A phenylalanine on a strand, set among mostly polar and charged neighbours, is the most distinctive residue of the site examined here. It belongs to an IDEAL domain-containing protein from Bacillales, and the sequence used may represent only one domain of that protein. The binder was a nanobody (VHH) of 119 residues. All structures and binding outcomes described here were computed, and none was measured.

The target sequence was: MKAKIQLTNNVQNQEIARKIKQSNQGKNNLLDISFEKDLSKIFFEGEYIWIPDKSWFSNDMLIEGYAKEDDDGYEIRPKDKGKTINLHLDAELVAELNEIRNHVMSKTQHDIILDLFKKGLDQYNKENR

The starting nanobody sequence was: QVQLQESGGGLVQSGGSLRLSCAASRNISNNFQVGWYRQAPGNQRELVASILSEDFISYVDSVKGRFTISRDIAENTVYLQMNSLNPEDTAVYYCKGVFLGYDDNTSYWGKGTQVTVSS

In silico complex, binder last:
């Protein structure tokens, strides 16, 4: 899978596209560049795509993948198929999970677990950066 | 108003080469994109290659490694070098020029040039 972005092909976005290409070349990340059949849109594809300015992340830029915000911009990564991971939760953890479900009645167990996992990753990264 | 004139088509044997030219009546700039298209009988016109600048060149998979698009700003001309031709490349080849604008793009088509590849 490759990360993809799409831009409308106009004068404003040509400058943005040039800077995206240049900044990714500076990271040794050569992007594949292609155009819509009628030349109305520009497509970039790569293992990842670095967007060097947060202000360019707008409605006119369409993304195939997911964006990870960084201090200076966005890193667009491919959307993976995902992976099912089987975990055995002991009785104490199940009880805590059920208590959370009682407070967040609009969310499924699956969504609650994902939310907790993401928060744990965020905390880990703060402590280890 | 912009005029585009293709030239360089013709009859060539399989494995041969041709160089197409697309001459523009105005100066080529980084805001003027050219696409080469081809249309075989009974098919839709398909994009083959495009160039906006040295940094923005693209090809469809079926011609990668065989076709090379380039431009000469001083001569206001875009070229398509076609090598290792095979009969499936037989088509009318058109150039399309697009002047990029902030609000609107303006596009122009050439009249086309026939390429015939014999087996």
């Amino acid at each position: 899978m490759k990360a993809k972005i799409q831009l409308t092909n106009n004068v404003q976005n040509q400058e943005i596209a040039r800077k995206i290409k240049q900044s990714n070349q500076g990271k040794n990340n050569l992007l594949d560049i292609s155009f819509e059949k009628d030349l109305s849109k520009i497509f970039f594809e790569g293992e990842y795509i670095w967007i060097p300015d947060k202000s360019w992340f707008s409605n006119d830029m369409l993304i195939e993948g997911y964006a990870k915000e960084d201090d200076d911009g966005y890193e667009i990564r491919p959307k993976d198929k995902g992976k099912t991971i089987n975990l055995h939760l002991d009785a104490e953890l199940v009880a805590e999970l059920n208590e959370i479900r009682n407070h967040v009645m609009s969310k499924t167990q699956h969504d609650i677990i994902l939310d907790l996992f993401k928060k744990g990753l965020d905390q880990y990264n703060k402590e280890n950066r | 108003q912009v005029q585009l004139q293709e030239s360089g088509g013709g009859l060539v044997q399989s494995g041969g080469s041709l160089r197409l030219s697309c001459a523009a009546s105005r100066n080529i700039s980084n805001n003027f994109q050219v696409g080469w298209y081809r249309q075989a009988p009974g098919n839709q016109r398909e994009l083959v290659a495009s160039i906006l600048s040295e940094d923005f060149i693209s090809y469809v998979d079926s011609v990668k490694g065989r076709f090379t698009i380039s431009r000469d700003i001083a001569e206001n001309t875009v070229y398509l070098q076609m090598n290792s031709l095979n009969p499936e490349d037989t088509a009318v080849y058109y150039c399309k020029g697009v002047f990029l604008g902030y609000d609107d793009n303006t596009s122009y088509w050439g009249k086309g040039t026939q390429v015939t590849v014999s087996s």

Residues are numbered sequentially along each chain, not by an antibody scheme. In the starting model, the nanobody's CDR3 lay against the target from Asn9 to Gln14, while CDR2 met a helix and the strand bearing Phe35. Framework residues Tyr37, Arg45 and Leu47, with Lys96 and Val98 of CDR3, engaged the target loop from Lys37 to Leu39. Each trial altered the best design so far, termed the template, and was compared with it.

Trial 1 combined S50L/L100Q. Ser50 in CDR2 only grazed the target's Phe35 and Leu39, whereas Leu100 in CDR3 packed against its Asn9 and Gln14. Predicted binding strength was lower than for the template, and the variant could not be placed on the target with confidence. Leucine may have crowded position 50, or glutamine may have been too polar for position 100; the pair did not separate these possibilities.

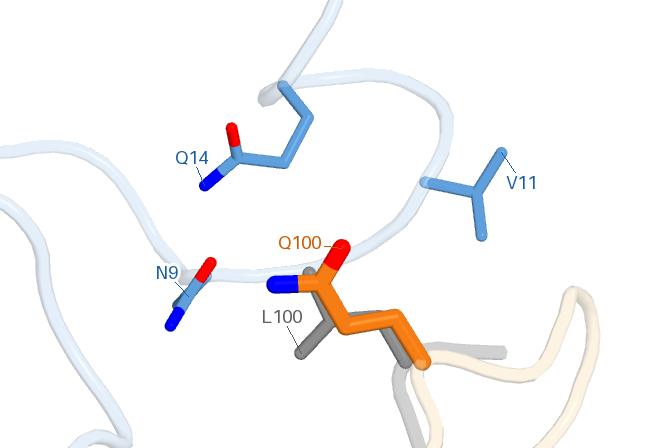
L100Q near the target's Asn9, Val11 and Gln14, with the variant laid onto the template's pose (old side chain gray, new one orange, target residues blue). Each close-up shows one of several predicted models, with close polar atoms joined by dashes; a bond that most other predictions lack is treated as absent in the text.

Trial 2 introduced G101I in CDR3, where the glycine formed a backbone-to-backbone hydrogen bond with the target's Val11. The modelled hold on the target became looser, and no reliable pose emerged. Glycine can adopt backbone angles that a β-branched residue cannot, so isoleucine may have distorted the loop that presented this bond.

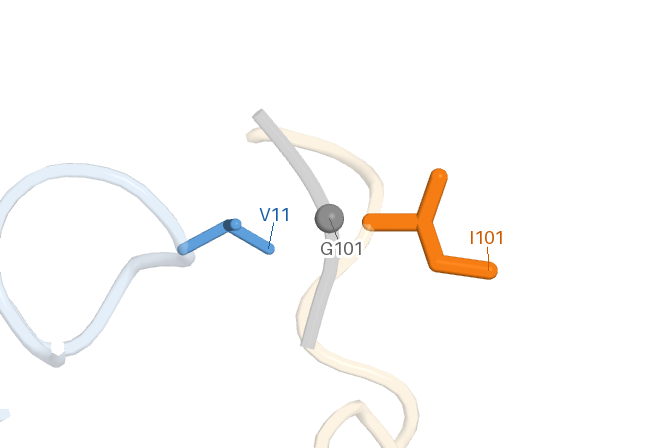
G101I beside the target's Val11.

In trial 3, G35L replaced a CDR1 glycine that lay in marginal contact with the target's Leu39. The variant was predicted to be a worse binder than the template, and its placement was uncertain. The absence of a side chain here probably left room for Leu39, which the added leucine would have contested.

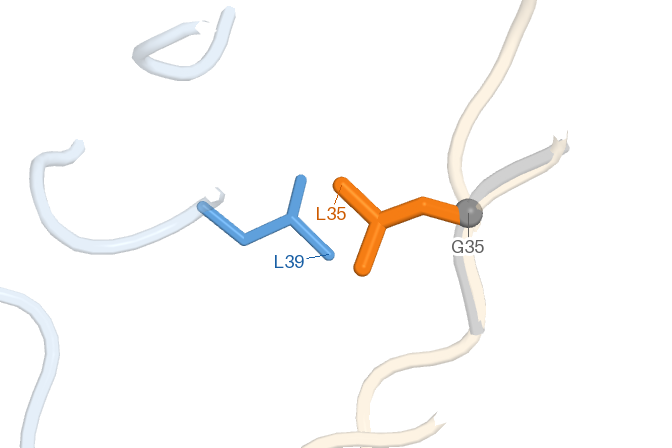
G35L beside the target's Leu39, with the variant laid onto the template's pose.

Trial 4 tested N31F/D55N. Asn31 in CDR1 just brushed the target's Val11, and Asp55 in CDR2 held its Lys21 through a salt bridge and a hydrogen bond from the nanobody backbone. Computed affinity worsened, leaving no dependable binding geometry. Asparagine lacks the charge needed for that salt bridge, although the bulky phenylalanine could also have contributed.

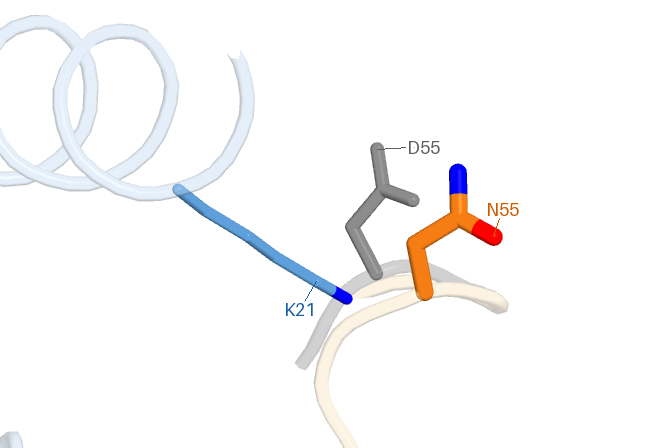
D55N near the target's Lys21, with the variant laid onto the template's pose.

Trial 5 made the substitution Q33F in CDR1. The glutamine hydrogen-bonded to the target's Asn9 and packed against its Phe35 and Leu39. Binding was expected to be weaker than for the template, and the complex was not confidently modelled. An aromatic ring might suit those hydrophobic neighbours, but it offers no partner for Asn9 and may have been too rigid for the space.

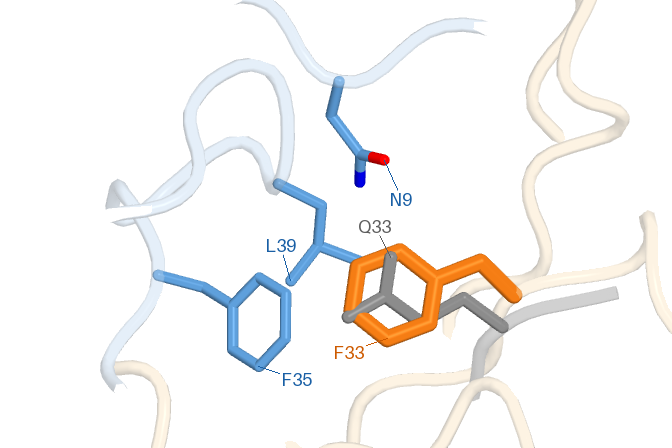
Q33F among the target's Asn9, Phe35 and Leu39.

Trial 6 altered CDR3 with L100V/Y102R. Leu100 rested on the target's Asn9 and Gln14, and Tyr102 on its Val11 and Gln12. The predicted hold was neither appreciably tighter nor looser, so the template was retained. Val100 packed against Asn9, Asn10 and Gln14, while Arg102 only skimmed Asn10 and Val11. Either both changes were tolerated, or a gain at one position offset a loss at the other.

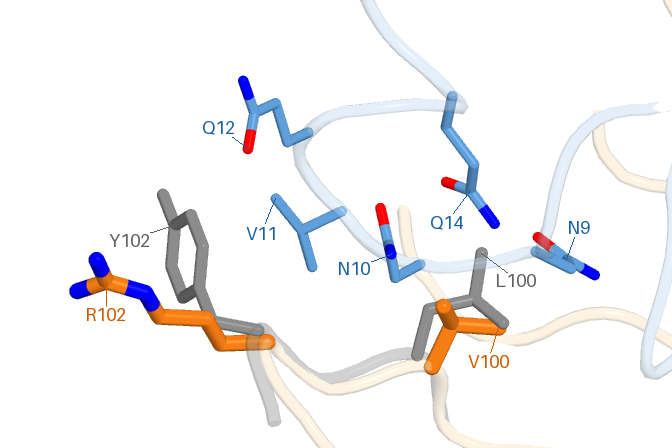
L100V/Y102R with the target's Asn9, Asn10, Val11, Gln12 and Gln14.

Trial 7 paired D55E/N105H. Asp55 engaged the target's Lys21, and Asn105 in CDR3 hydrogen-bonded to the backbone of its Asn9. In the prediction, this variant looked like a poorer binder than the template and had no well-defined pose. Glutamate preserved the charge but extended its reach, and histidine changed the shape of a hydrogen-bonding group, so either could have upset a closely fitted polar contact.

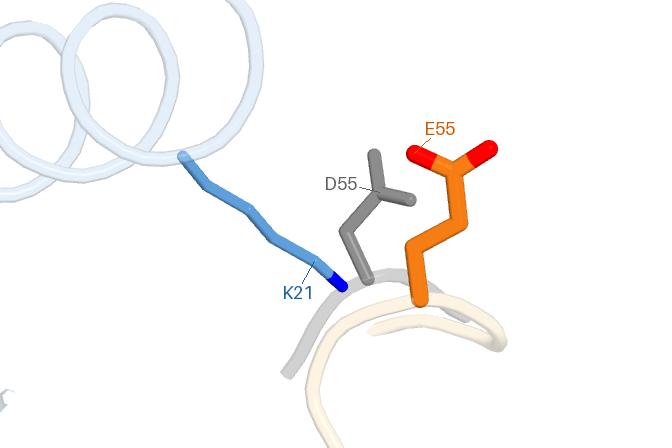
D55E near the target's Lys21, with the variant laid onto the template's pose.

Trial 8 examined F56N in CDR2, where the ring packed against Ala17 and Arg18 of the target helix and Ile33 of the strand. Predicted affinity declined, and no trustworthy placement was found. A small polar amide was presumably a poor cover for the nonpolar surface there, which included the aliphatic stem of Arg18.

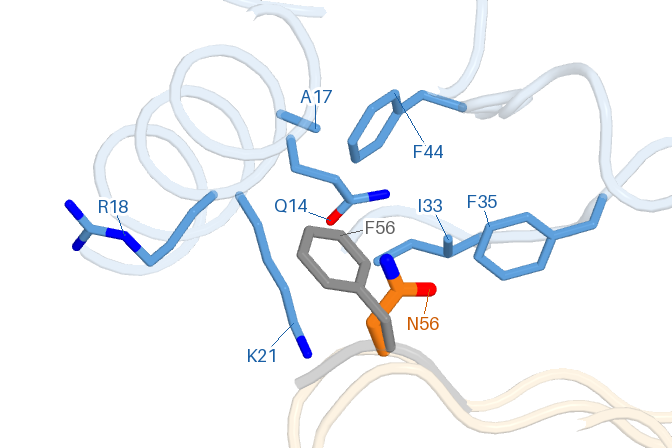
F56N, laid onto the template's pose, amid the target's Gln14, Ala17, Arg18, Lys21, Ile33, Phe35 and Phe44.

In trial 9, T106R changed a CDR3 residue that had no persistent contact with the target. Computed binding strength was higher, and this variant became the template. Arg106 made no persistent contact either, so the contacts did not explain the gain. The new model also differed in detail at several unchanged positions, as the starting contacts given below reflect.

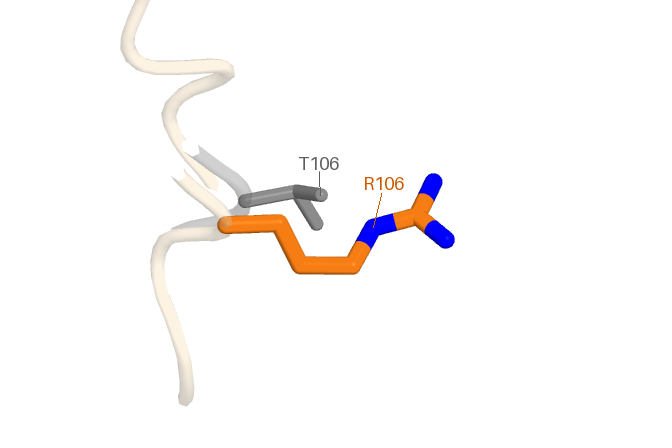
T106R, with no target residue close enough to be drawn.

Trial 10 applied D55N alone. In the current template, Asp55 made its backbone hydrogen bond to the target's Lys21, though the salt bridge was no longer evident. The modelled hold became far looser, and a confident pose was lost. Because asparagine has almost the same shape and could in principle keep a backbone bond, the negative charge probably mattered, beside a helix carrying both Arg18 and Lys21.

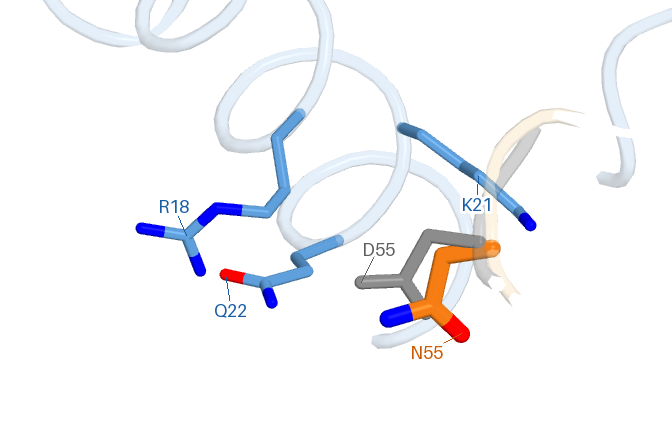
D55N near the target's Arg18, Lys21 and Gln22, with the variant laid onto the template's pose.

Trial 11 used Y102F to remove the hydroxyl from a CDR3 ring that packed on the target's Val11. The variant was expected to be a worse binder than the template. Phe102 nevertheless packed on both Val11 and Gln12, so lost contact was not the explanation. A polar tip may be preferable here, which would also fit the arginine of trial 6.

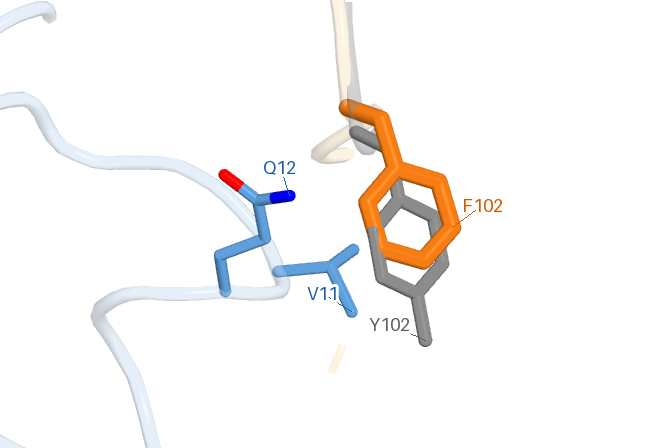
Y102F beside the target's Val11 and Gln12.

Trial 12 combined D55N/L100I, changing the aspartate bonded to the target's Lys21 and the leucine that now packed only on its Asn9. Predicted affinity worsened greatly, with no credible pose. D55N had produced a similarly large loss by itself, so the result said little about isoleucine.

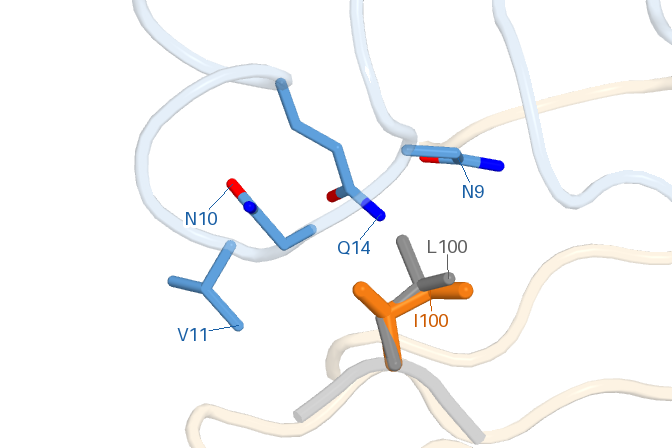
L100I with the target's Asn9, Asn10, Val11 and Gln14.

Trial 13 introduced D55S at the same CDR2 position facing the target's Lys21. Modelled binding strength was far lower than for the template, and the nanobody's position was again unresolved. Serine, like asparagine, is polar but neutral, which strengthened the inference that polarity could not stand in for the carboxylate.

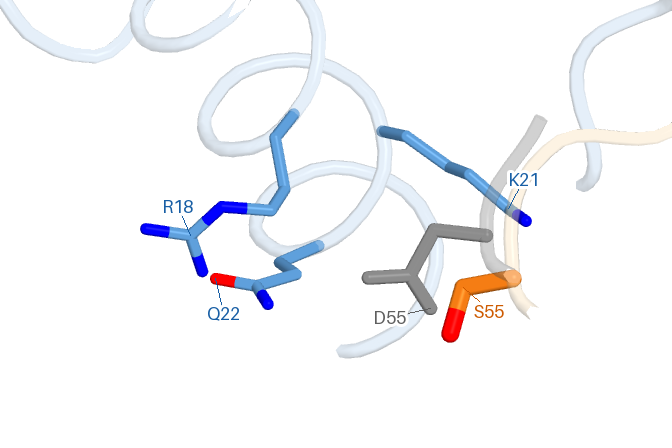
D55S near the target's Arg18, Lys21 and Gln22, with the variant laid onto the template's pose.

Trial 14 placed larger aromatic residues with F56W/N105Y. Phe56 packed against the target's Ala17, Arg18, Ile33 and Phe44, and Asn105 bonded to the backbone of its Asn9. The computed hold was much looser, and no arrangement could be assigned reliably. Tryptophan may have overfilled the space between helix and strand, or tyrosine may have broken the hydrogen bond. Asn105 had also been replaced in trial 7, but never alone.

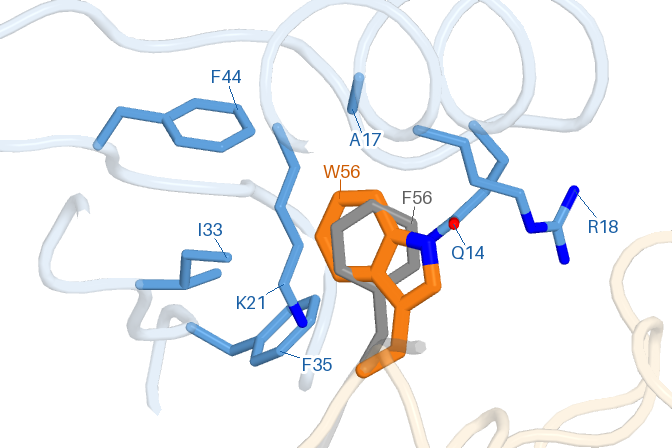
F56W amid the target's Gln14, Ala17, Arg18, Lys21, Ile33, Phe35 and Phe44.

Trial 15 tested S53D/L100I. Ser53 in CDR2 had no stable contact with the target, while Leu100 packed on its Asn9. The variant was predicted to be a better binder and replaced the template. Asp53 formed a salt bridge with the target's Arg18, as did Asp55, and Ile100 packed on Asn9, Asn10 and Gln14, although Phe56 lost contact with the target's Ile33. Added negative charge beside the basic helix and broader packing by the branched side chain were both plausible causes, and neither was isolated.

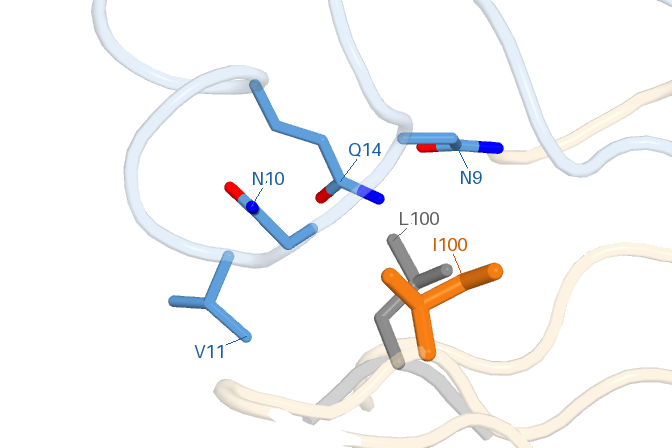
L100I against the target's Asn9, Asn10, Val11 and Gln14.

Trial 16 reduced the size of CDR2 side chains with L52A/F56L. Leu52 packed on the target's Gln14, and Phe56 by now lay against its Gln14, Ala17, Arg18 and Phe35. Predicted affinity improved, and both substitutions were carried forward. Ala52 scarcely reached Gln14, while Leu56 kept the helix contacts but left Phe35. The nanobody's Gln33 gained a hydrogen bond to Gln14, and Asp53 gained packing on Arg18. Asp55 lost its salt bridge to Arg18 but acquired a hydrogen bond to the target's Gln22. The smaller, still nonpolar residues may together have let CDR2 settle more favourably against the helix.

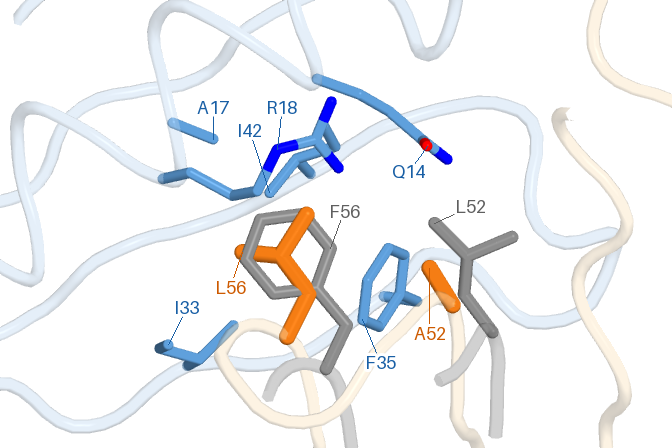
L52A/F56L with the target's Gln14, Ala17, Arg18, Ile33, Phe35 and Ile42.

The best design overall therefore carried L52A/S53D/F56L/L100I/T106R. It was predicted to bind far better than the starting nanobody, and its interface was modelled with confidence.

Its sequence was: QVQLQESGGGLVQSGGSLRLSCAASRNISNNFQVGWYRQAPGNQRELVASIADEDLISYVDSVKGRFTISRDIAENTVYLQMNSLNPEDTAVYYCKGVFIGYDDNRSYWGKGTQVTVSS

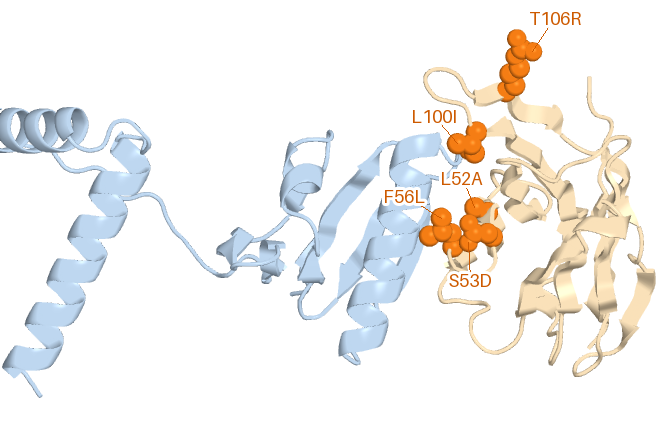
The whole final complex, with the target pale blue, the nanobody pale orange and the side chains that differ from the start as orange spheres.

Taken together, the predictions favoured an acidic CDR2 facing the target's basic helix. The evidence was strongest for Asp55, which engaged Lys21 and Gln22 in the final model, while Asp53 paired with Arg18. Position 56 appeared to need a nonpolar side chain of moderate size over Ala17 and Arg18, with leucine doing well alongside alanine at 52. In CDR3, the favoured arrangement was an aliphatic residue at 100, glycine at 101 for the backbone bond to the target's Val11, and tyrosine rather than phenylalanine at 102. Asn105 kept its bond to the target backbone, and Arg106 helped for reasons that remained unclear. In CDR1, Gln33 linked the target's Asn9, Gln14 and Phe35. The nanobody's Tyr37, Arg45, Leu47 and Lys96 held the target loop from Lys37 to Leu39, and its Ser58 lay on the strand, but none of these was varied.

The predictions argued against neutral residues at nanobody position 55, a small polar residue at 56, an aromatic ring at 33, and bulky replacements for the glycines at 35 and 101. Larger residues at 31, 50 and 105, glutamate at 55, tryptophan at 56 and glutamine at 100 were also disfavoured, though only in paired substitutions that left their individual effects uncertain.